# A minibinder against ornithine carbamoyltransferase

The target is ornithine carbamoyltransferase chain I from Burkholderiales: MLFPFEHHNFSAFHALSPQDETALVSRARLLQAASLRGALSPQLKGKKLGILCDEGSDGSESRLLFQRAAEELGAHVATIRPALSSLGSPGEVEHTARVLGRFYDALECQGMAPEIVRQIARHAEIPVYDGLACASHSTARLADLLDERTSPADNRRFVLQALLSGSVA

The starting design is a minibinder of 83 residues: SEEARRIMADYLRSLVRFGRKHSTEALGMVVLAAGHEDEGDFIEIMGRSTRRLEGSPAFRRALEEDPELARNKDRLMDLVRRS

Computed backbone of the complex, before any changes:
């Protein structure tokens, strides 16, 4: 049975339960083992993920980590730099979020104001993450629970892949 | 390509006129499309969004009343088909 993330469990509004963290680590360990065997399954084949980057932010390491993690699982990743000052009204944010939800299976927001992320999450009707691939994310520490045969960077990627495979579609 | 970028820019300008008069959703489309870094991603999302707009009576009327919008939409959809 797949890891039981509900839709939008990873939105800016929700923290993972200890049970969800345990299931996440277990899934990350399976991905680590599969990667070491060269047998990583393209679980997200046919999925499209969008990375929304704030115009003034630079999380190139975080963006590349998210992109690599998703692409290794077979997803297509698009990077989008919306002009946030042009989305000054709630109505514009709402309609942009609805368009995004029709074209993407999940969204990763990086460097965006929490209020904007929350508005996007309310209206997109798909998983919306707030800095899931950023070093400061609360799940980053779970990489320390994986086997040391793969590097810390690889282990961080496996945790991220566990999150994506458990929450997208 | 330079041709693709010109077609996209022309269509986006036409959509801004339509969106200001008729559709906040079309304005959201413009902002979203302009933010995409990859040309292929832009073409795909604009093609799908345009096909959705073609189901709208307001957009169909706008195509009849604005020859530039109609011309630019046809150019964009030809680009989509070739991609």
């Amino acid at each position: 049975m797949l890891f039981p993330f509900e839709h939008h469990n990873f939105s800016a509004f929700h923290a993972l339960s200890p049970q969800d963290e345990t299931a996440l680590v277990s899934r990350a360990r399976l991905l680590q083992a599969a990667s070491l065997r060269g047998a990583l399954s393209p679980q997200l084949k046919g999925k499209k993920l969008g990375i929304l980057c704030d115009e003034g932010s630079d999380g190139s390491e975080s963006r590349l980590l998210f992109q690599r993690a998703a692409e290794e699982l077979g997803a297509h990743v698009a990077t989008i730099r919306p002009a946030l000052s042009s989305l000054g009204s709630p109505g514009e944010v709402e309609h942009t979020a609805r368009v995004l939800g029709r074209f993407y299976d999940a969204l990763e927001c990086q460097g965006m104001a929490p209020e904007i992320v929350r508005q996007i999450a309310r209206h997109a009707e798909i998983p919306v993450y707030d800095g899931l691939a950023c070093a400061s994310h609360s799940t980053a520490r779970l990489a320390d629970l994986l086997d040391e045969r793969t590097s810390p960077a690889d282990n961080r990627r496996f945790v991220l892949q566990a999150l994506l495979s458990g929450s997208v579609a | 390509s330079e041709e693709a970028r010109r077609i996209m820019a022309d269509y986006l300008r036409s959509l801004v006129r339509f969106g200001r008069k008729h559709s906040t959703e079309a304005l959201g489309m413009v902002v979203l499309a302009a933010g995409h870094e990859d040309e292929g991603d832009f073409i795909e999302i604009m093609g799908r969004s345009t096909r959705r707009l073609e189901g709208s009576p307001a957009f169909r009327r706008a195509l009849e009343e604005d020859p530039e919008l109609a011309r630019n939409k046809d150019r964009l959809m030809d680009l989509v088909r070739r991609s």

The site on the target has a helical face, carrying His95, Val99, Leu100, Arg102 and Phe103, with Tyr104 just beyond it. Alongside lie Lys48 and a strand running from His76 to Ile80, which leads into a loop at Arg81. The binder presents its second and third helices and the loop between them.

All structures and binding outcomes here are computed predictions, not experimental measurements. Each variant is made from the parent sequence, meaning the best design so far, and is compared with it.

## The binder loop and the target strand

With His36Met and Glu37Asn, the predicted interaction is undermined. In the parent, binder His36 rests on target Ile80 and hydrogen-bonds to Tyr104, while binder Glu37 pairs backbone to backbone with target Thr79 and forms a salt bridge with Arg81. The variant cannot be placed reliably and is dropped. Losing either the histidine's hydrogen bond or the glutamate's charge could be responsible.

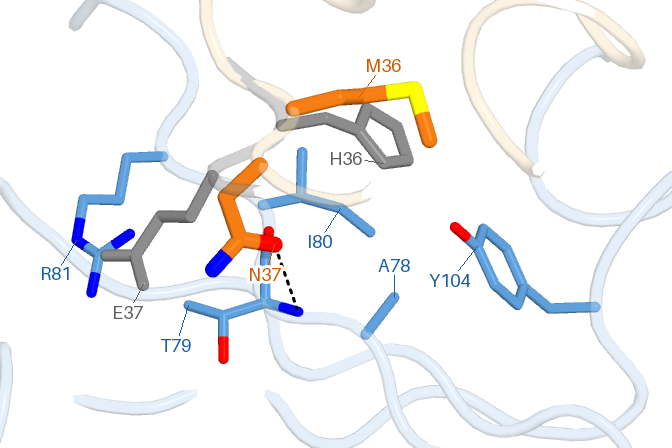
His36Met and Glu37Asn near target Thr79, Ile80, Arg81 and Tyr104, with old side chains gray, new ones orange and target residues blue. Each close-up shows one of several predicted models, with close polar atoms joined by dashes; the text counts only contacts that most of the models share.

The expected effect of Glu37Asp on affinity is severely detrimental. No dependable binding mode emerges, so the parent stays. Aspartate keeps the charge but is one methylene shorter, which suggests that the side chain needs its length to reach target Arg81 while the backbone remains paired with Thr79.

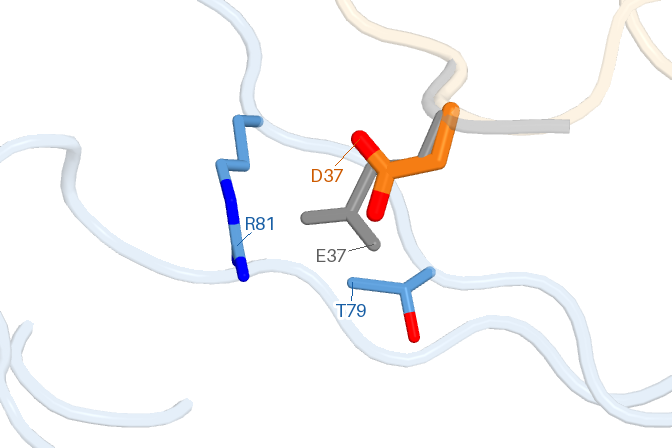
Glu37Asp beside target Thr79 and Arg81.

Relative to the parent sequence, Glu25Asp with Glu37Arg greatly weakens the modelled association, and neither is kept. The first shortens the acid that bridges to target Arg102, and the second puts a positive charge where target Arg81 had a negative partner. Either could hurt, but the variant's position is too uncertain to show its contacts.

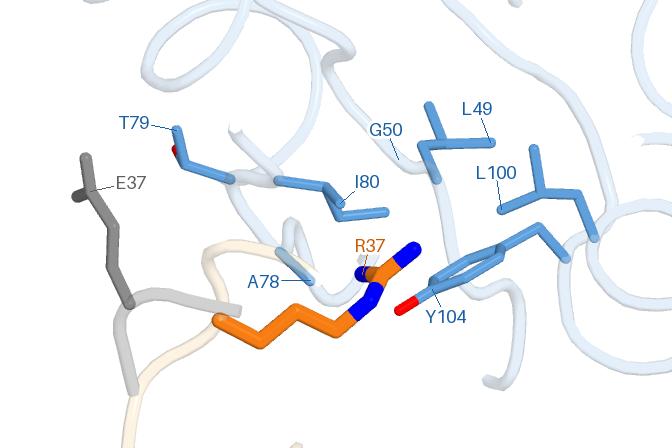
Glu37Arg, with the variant laid onto the parent's pose, near target Ala78, Thr79, Ile80 and Tyr104.

## The third helix and the periphery

Due to Arg52Tyr, the predicted interaction is reinforced. Binder Arg52 lies against target Arg102, bringing like charges together. Tyrosine keeps that packing with a neutral ring, presumably relieving the repulsion. Elsewhere, binder Met29 now meets target Val99, and binder Arg48 hydrogen-bonds to the backbone of target Phe103. This variant becomes the parent sequence.

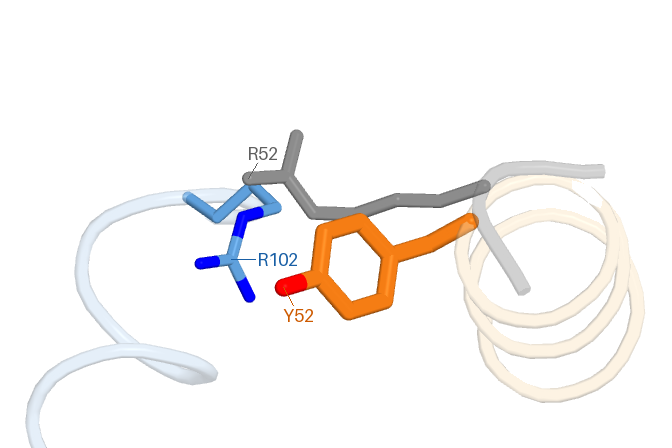
Arg52Tyr beside target Arg102.

For Arg5Lys, no appreciable effect on affinity is expected. This position is in the binder's first helix, where neither basic side chain makes a lasting contact with the target. Arg5 stays.

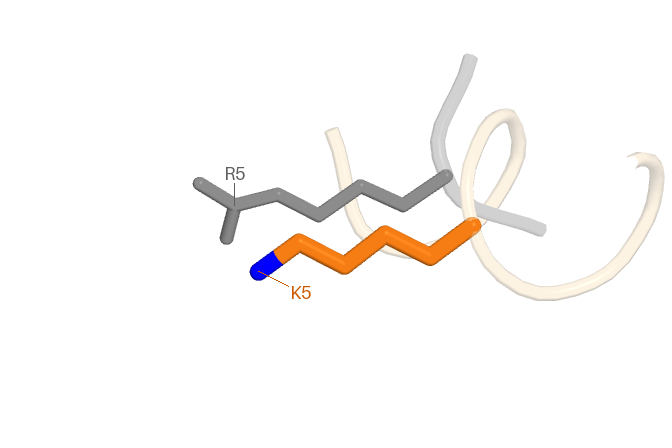
Arg5Lys, with no target residue close enough to draw.

Compared with the parent, Asp41Val with Glu44Gln sharply weakens the computed association. Binder Asp41 normally hydrogen-bonds to target His76 and touches Ala78, and binder Glu44 forms a salt bridge with target Lys48. Valine cannot make that hydrogen bond, and glutamine lacks the charge. The variant finds no convincing placement and is dropped, so at least one of these acids probably matters.

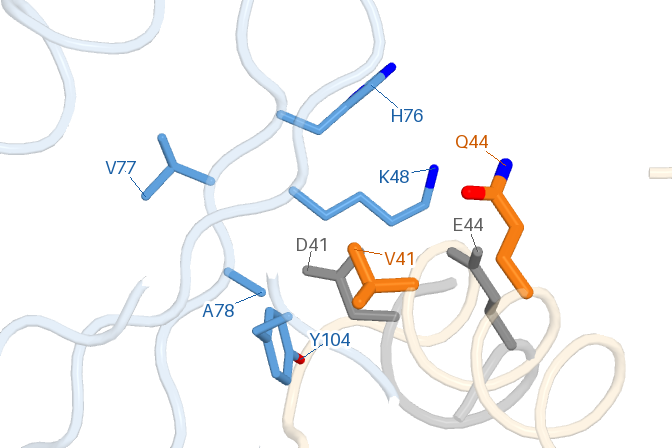
Asp41Val and Glu44Gln near target Lys48, His76 and Ala78.

With His36Phe and Arg48Tyr, the modelled interaction is badly undermined. Phenylalanine cannot reproduce the hydrogen bond from binder His36 to target Tyr104. Replacing binder Arg48 removes a like charge near target Lys48, but also the side chain that lies on target Phe103 and bonds to its backbone. Without a trustworthy complex I can only suspect these polar losses, and the parent stands.

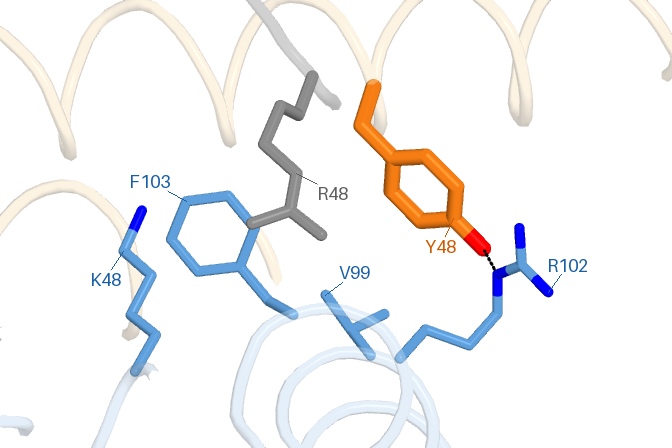
Arg48Tyr near target Lys48, Val99, Arg102 and Phe103.

The predicted effect of Gly40Asp on affinity is negligible. Although it neighbours Asp41 in the binder's third helix, neither glycine nor aspartate steadily engages the target here. Gly40 is retained.

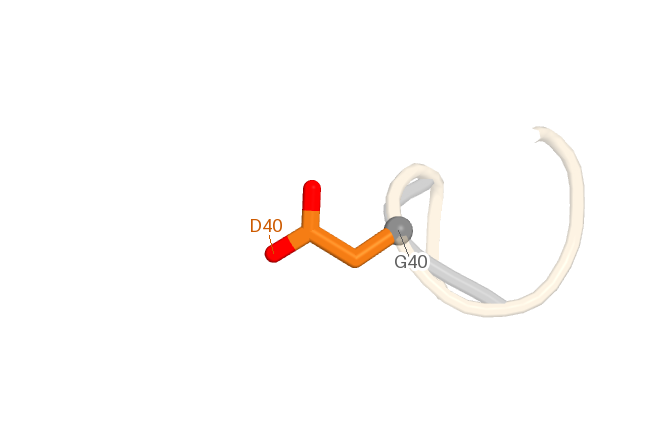
Gly40Asp, with no target residue near enough to appear.

Relative to the parent, Ser49Trp leaves the predicted association essentially unaltered. Both side chains touch target Phe103, and the much larger indole finds no additional partner. Binder Leu32 meanwhile trades target Ile80 for Thr96. The substitution is not carried forward.

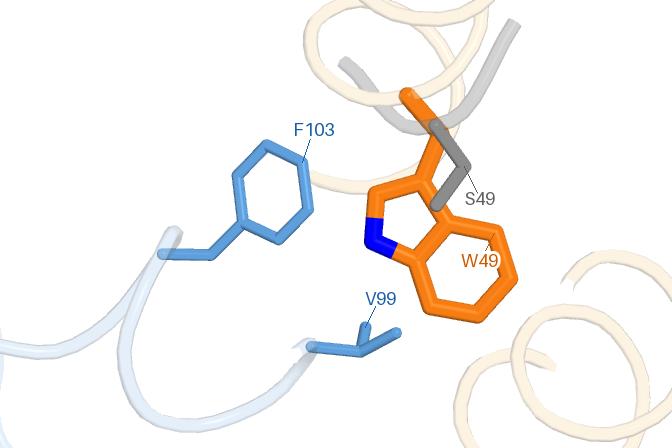
Ser49Trp beside target Val99 and Phe103.

## The second and third helices across the site

Due to Met29Arg and Asp41Lys, the computed interaction is severely undermined. The first introduces a charge where binder Met29 covers hydrophobic target Val99. The second replaces the short acid bonded to target His76 with a long base. Both are plausible mismatches, though the variant docks too uncertainly to confirm either, and it is discarded.

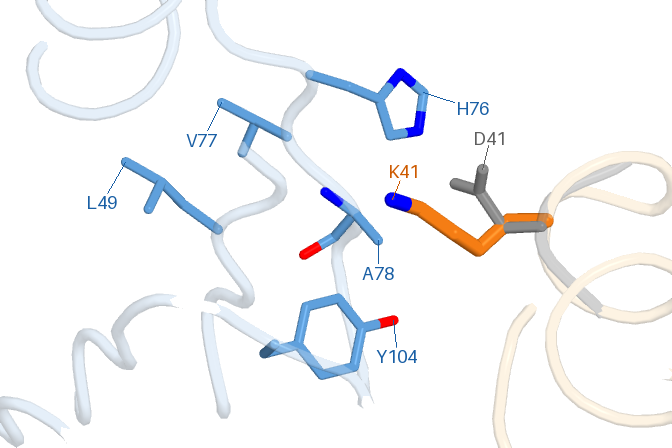
Asp41Lys, with the variant laid onto the parent's pose, near target His76, Val77 and Ala78.

The expected effect of Thr24Leu with Tyr52Asp on affinity is detrimental. Binder Thr24 only grazes target His95, whereas leucine packs against both Gly91 and His95, and binder Asp52 gains a salt bridge to target Arg102. These contacts look favorable and do not explain the result. Perhaps the tyrosine's packing is worth more than the ion pair, but the leucine could equally be responsible. Neither is kept.

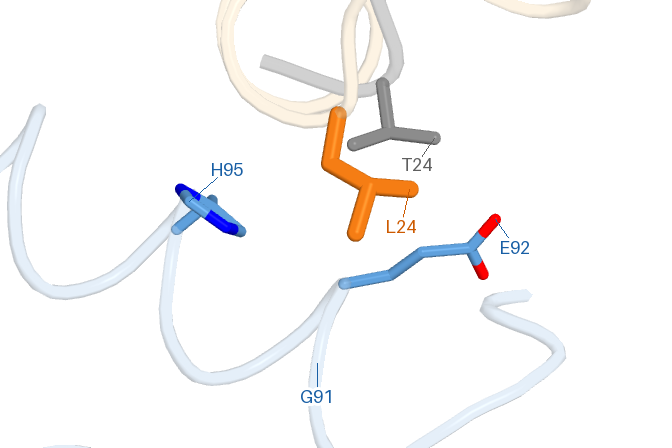
Thr24Leu near target Gly91, Glu92 and His95.

## The hydrophobic patch around target Val99

Relative to the parent sequence, Ile45Phe greatly strengthens the predicted association. From the binder's third helix, isoleucine reaches only target Phe103, while phenylalanine spans Val99 as well. The broad ring probably fills this nonpolar surface more completely. The second helix also adjusts: binder Thr24 picks up target Glu92, binder Val31 meets target Ala83, and binder Leu32 exchanges target Ile80 for Thr96. Phe45 joins Tyr52 in the parent.

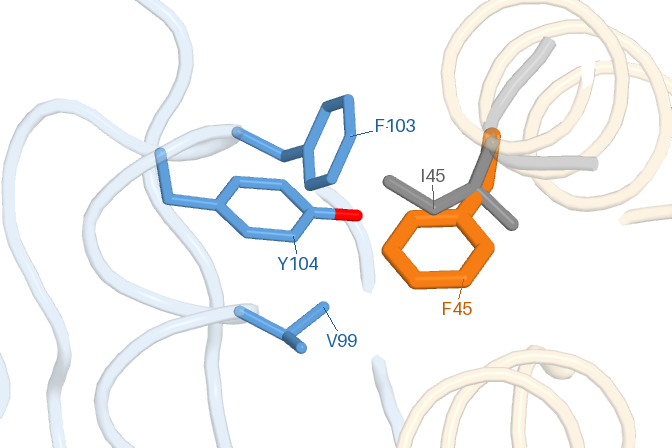
Ile45Phe beside target Val99, Phe103 and Tyr104.

With Thr24Pro and Leu32Val, the modelled interaction is reinforced. Binder Pro24 keeps target His95 and lets go of Glu92. Binder Val32 keeps target Val99 and Leu100, gives up Pro82 and Thr96, and recovers Ile80. Around them, binder Met29 reaches target Phe103, binder Val31 swaps target Ala83 for Thr96, and binder Arg48 settles against target Lys48. The smaller valine may let the helix seat more snugly, but its contribution cannot be separated from the proline's. Both are carried forward.

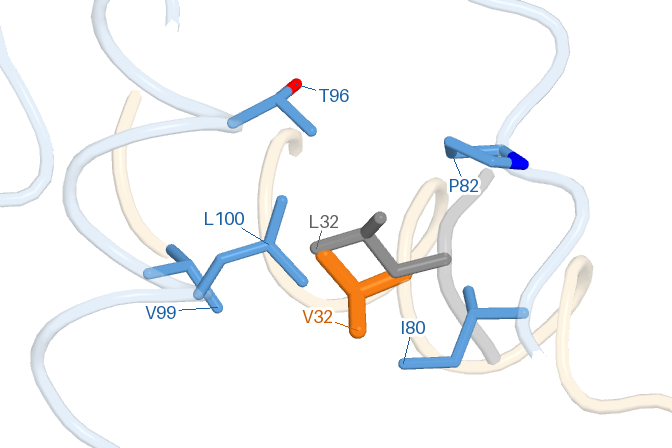
Leu32Val among target Ile80, Pro82, Thr96, Val99 and Leu100.

The computed effect of Phe45Met on affinity is detrimental. In this parent the ring touches target Val99, Phe103 and Tyr104, whereas methionine retains only Phe103. Binder Met29, Val31 and Glu44 also lose their packing against target Phe103, Thr96 and Lys48, respectively. As with isoleucine, a hydrophobic chain apparently cannot match the ring's breadth, so Phe45 stays.

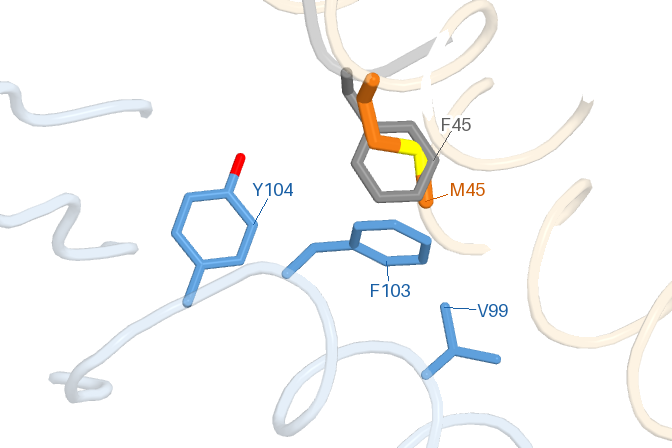
Phe45Met beside target Val99, Phe103 and Tyr104.

Compared with the parent, His36Val with Phe45Met weakens the predicted association. Binder Val36 still touches target Ile80 but cannot hydrogen-bond to Tyr104, and binder Met45 again reaches only target Phe103. Binder Val31 leaves target Pro82, and binder Glu44 and Arg48 no longer pack against target Lys48. Since Phe45Met is unfavorable alone, the cost of the valine is unclear. The parent is unchanged.

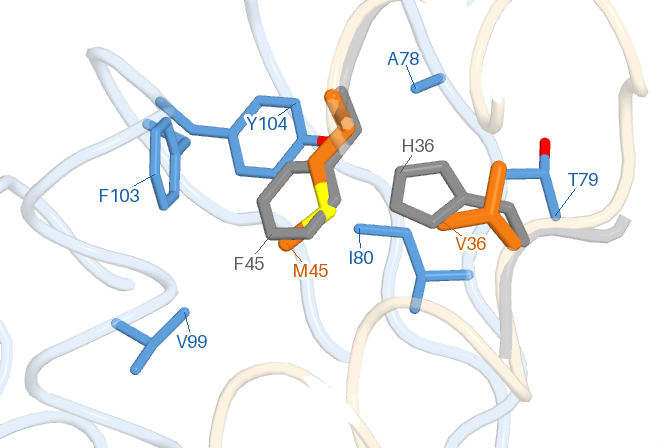
His36Val and Phe45Met near target Ile80, Val99, Phe103 and Tyr104.

## The interface as a whole

The best design carries Thr24Pro, Leu32Val, Ile45Phe and Arg52Tyr. It is predicted to bind far better than the starting design, with a confidently modelled interface.

Its sequence is: SEEARRIMADYLRSLVRFGRKHSPEALGMVVVAAGHEDEGDFIEFMGRSTRYLEGSPAFRRALEEDPELARNKDRLMDLVRRS

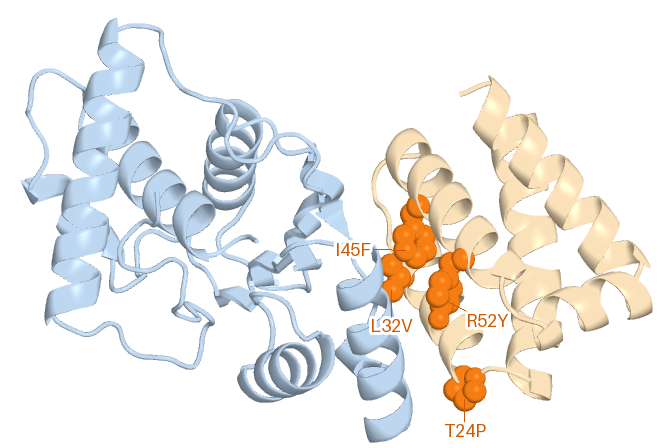
The final complex, with the target pale blue, the binder pale orange and side chains that differ from the start as orange spheres.

The predictions favor a well-fitted hydrophobic centre. The clearest preference is for phenylalanine at binder position 45, spanning target Val99, Phe103 and Tyr104, with binder Met29 and Val32 sharing that patch. Pro24 and Val32 are favored as a pair. Against target Arg102, a neutral tyrosine at binder position 52 is preferred to arginine, while binder Glu25 supplies the salt bridge.

Along the target strand, the predictions favor glutamate at binder position 37, long enough to reach target Arg81. They also support keeping binder His36, Asp41, Glu44 and Arg48 for their polar contacts with target Tyr104, His76, Lys48 and the Phe103 backbone, respectively, although that evidence comes only from paired substitutions.

The changes to avoid are shortening binder Glu37, giving up the ring at position 45 and, less certainly, neutralizing or reversing the interface acids or putting a charge at position 29. The substitutions tried at binder positions 5, 40 and 49 make little predicted difference.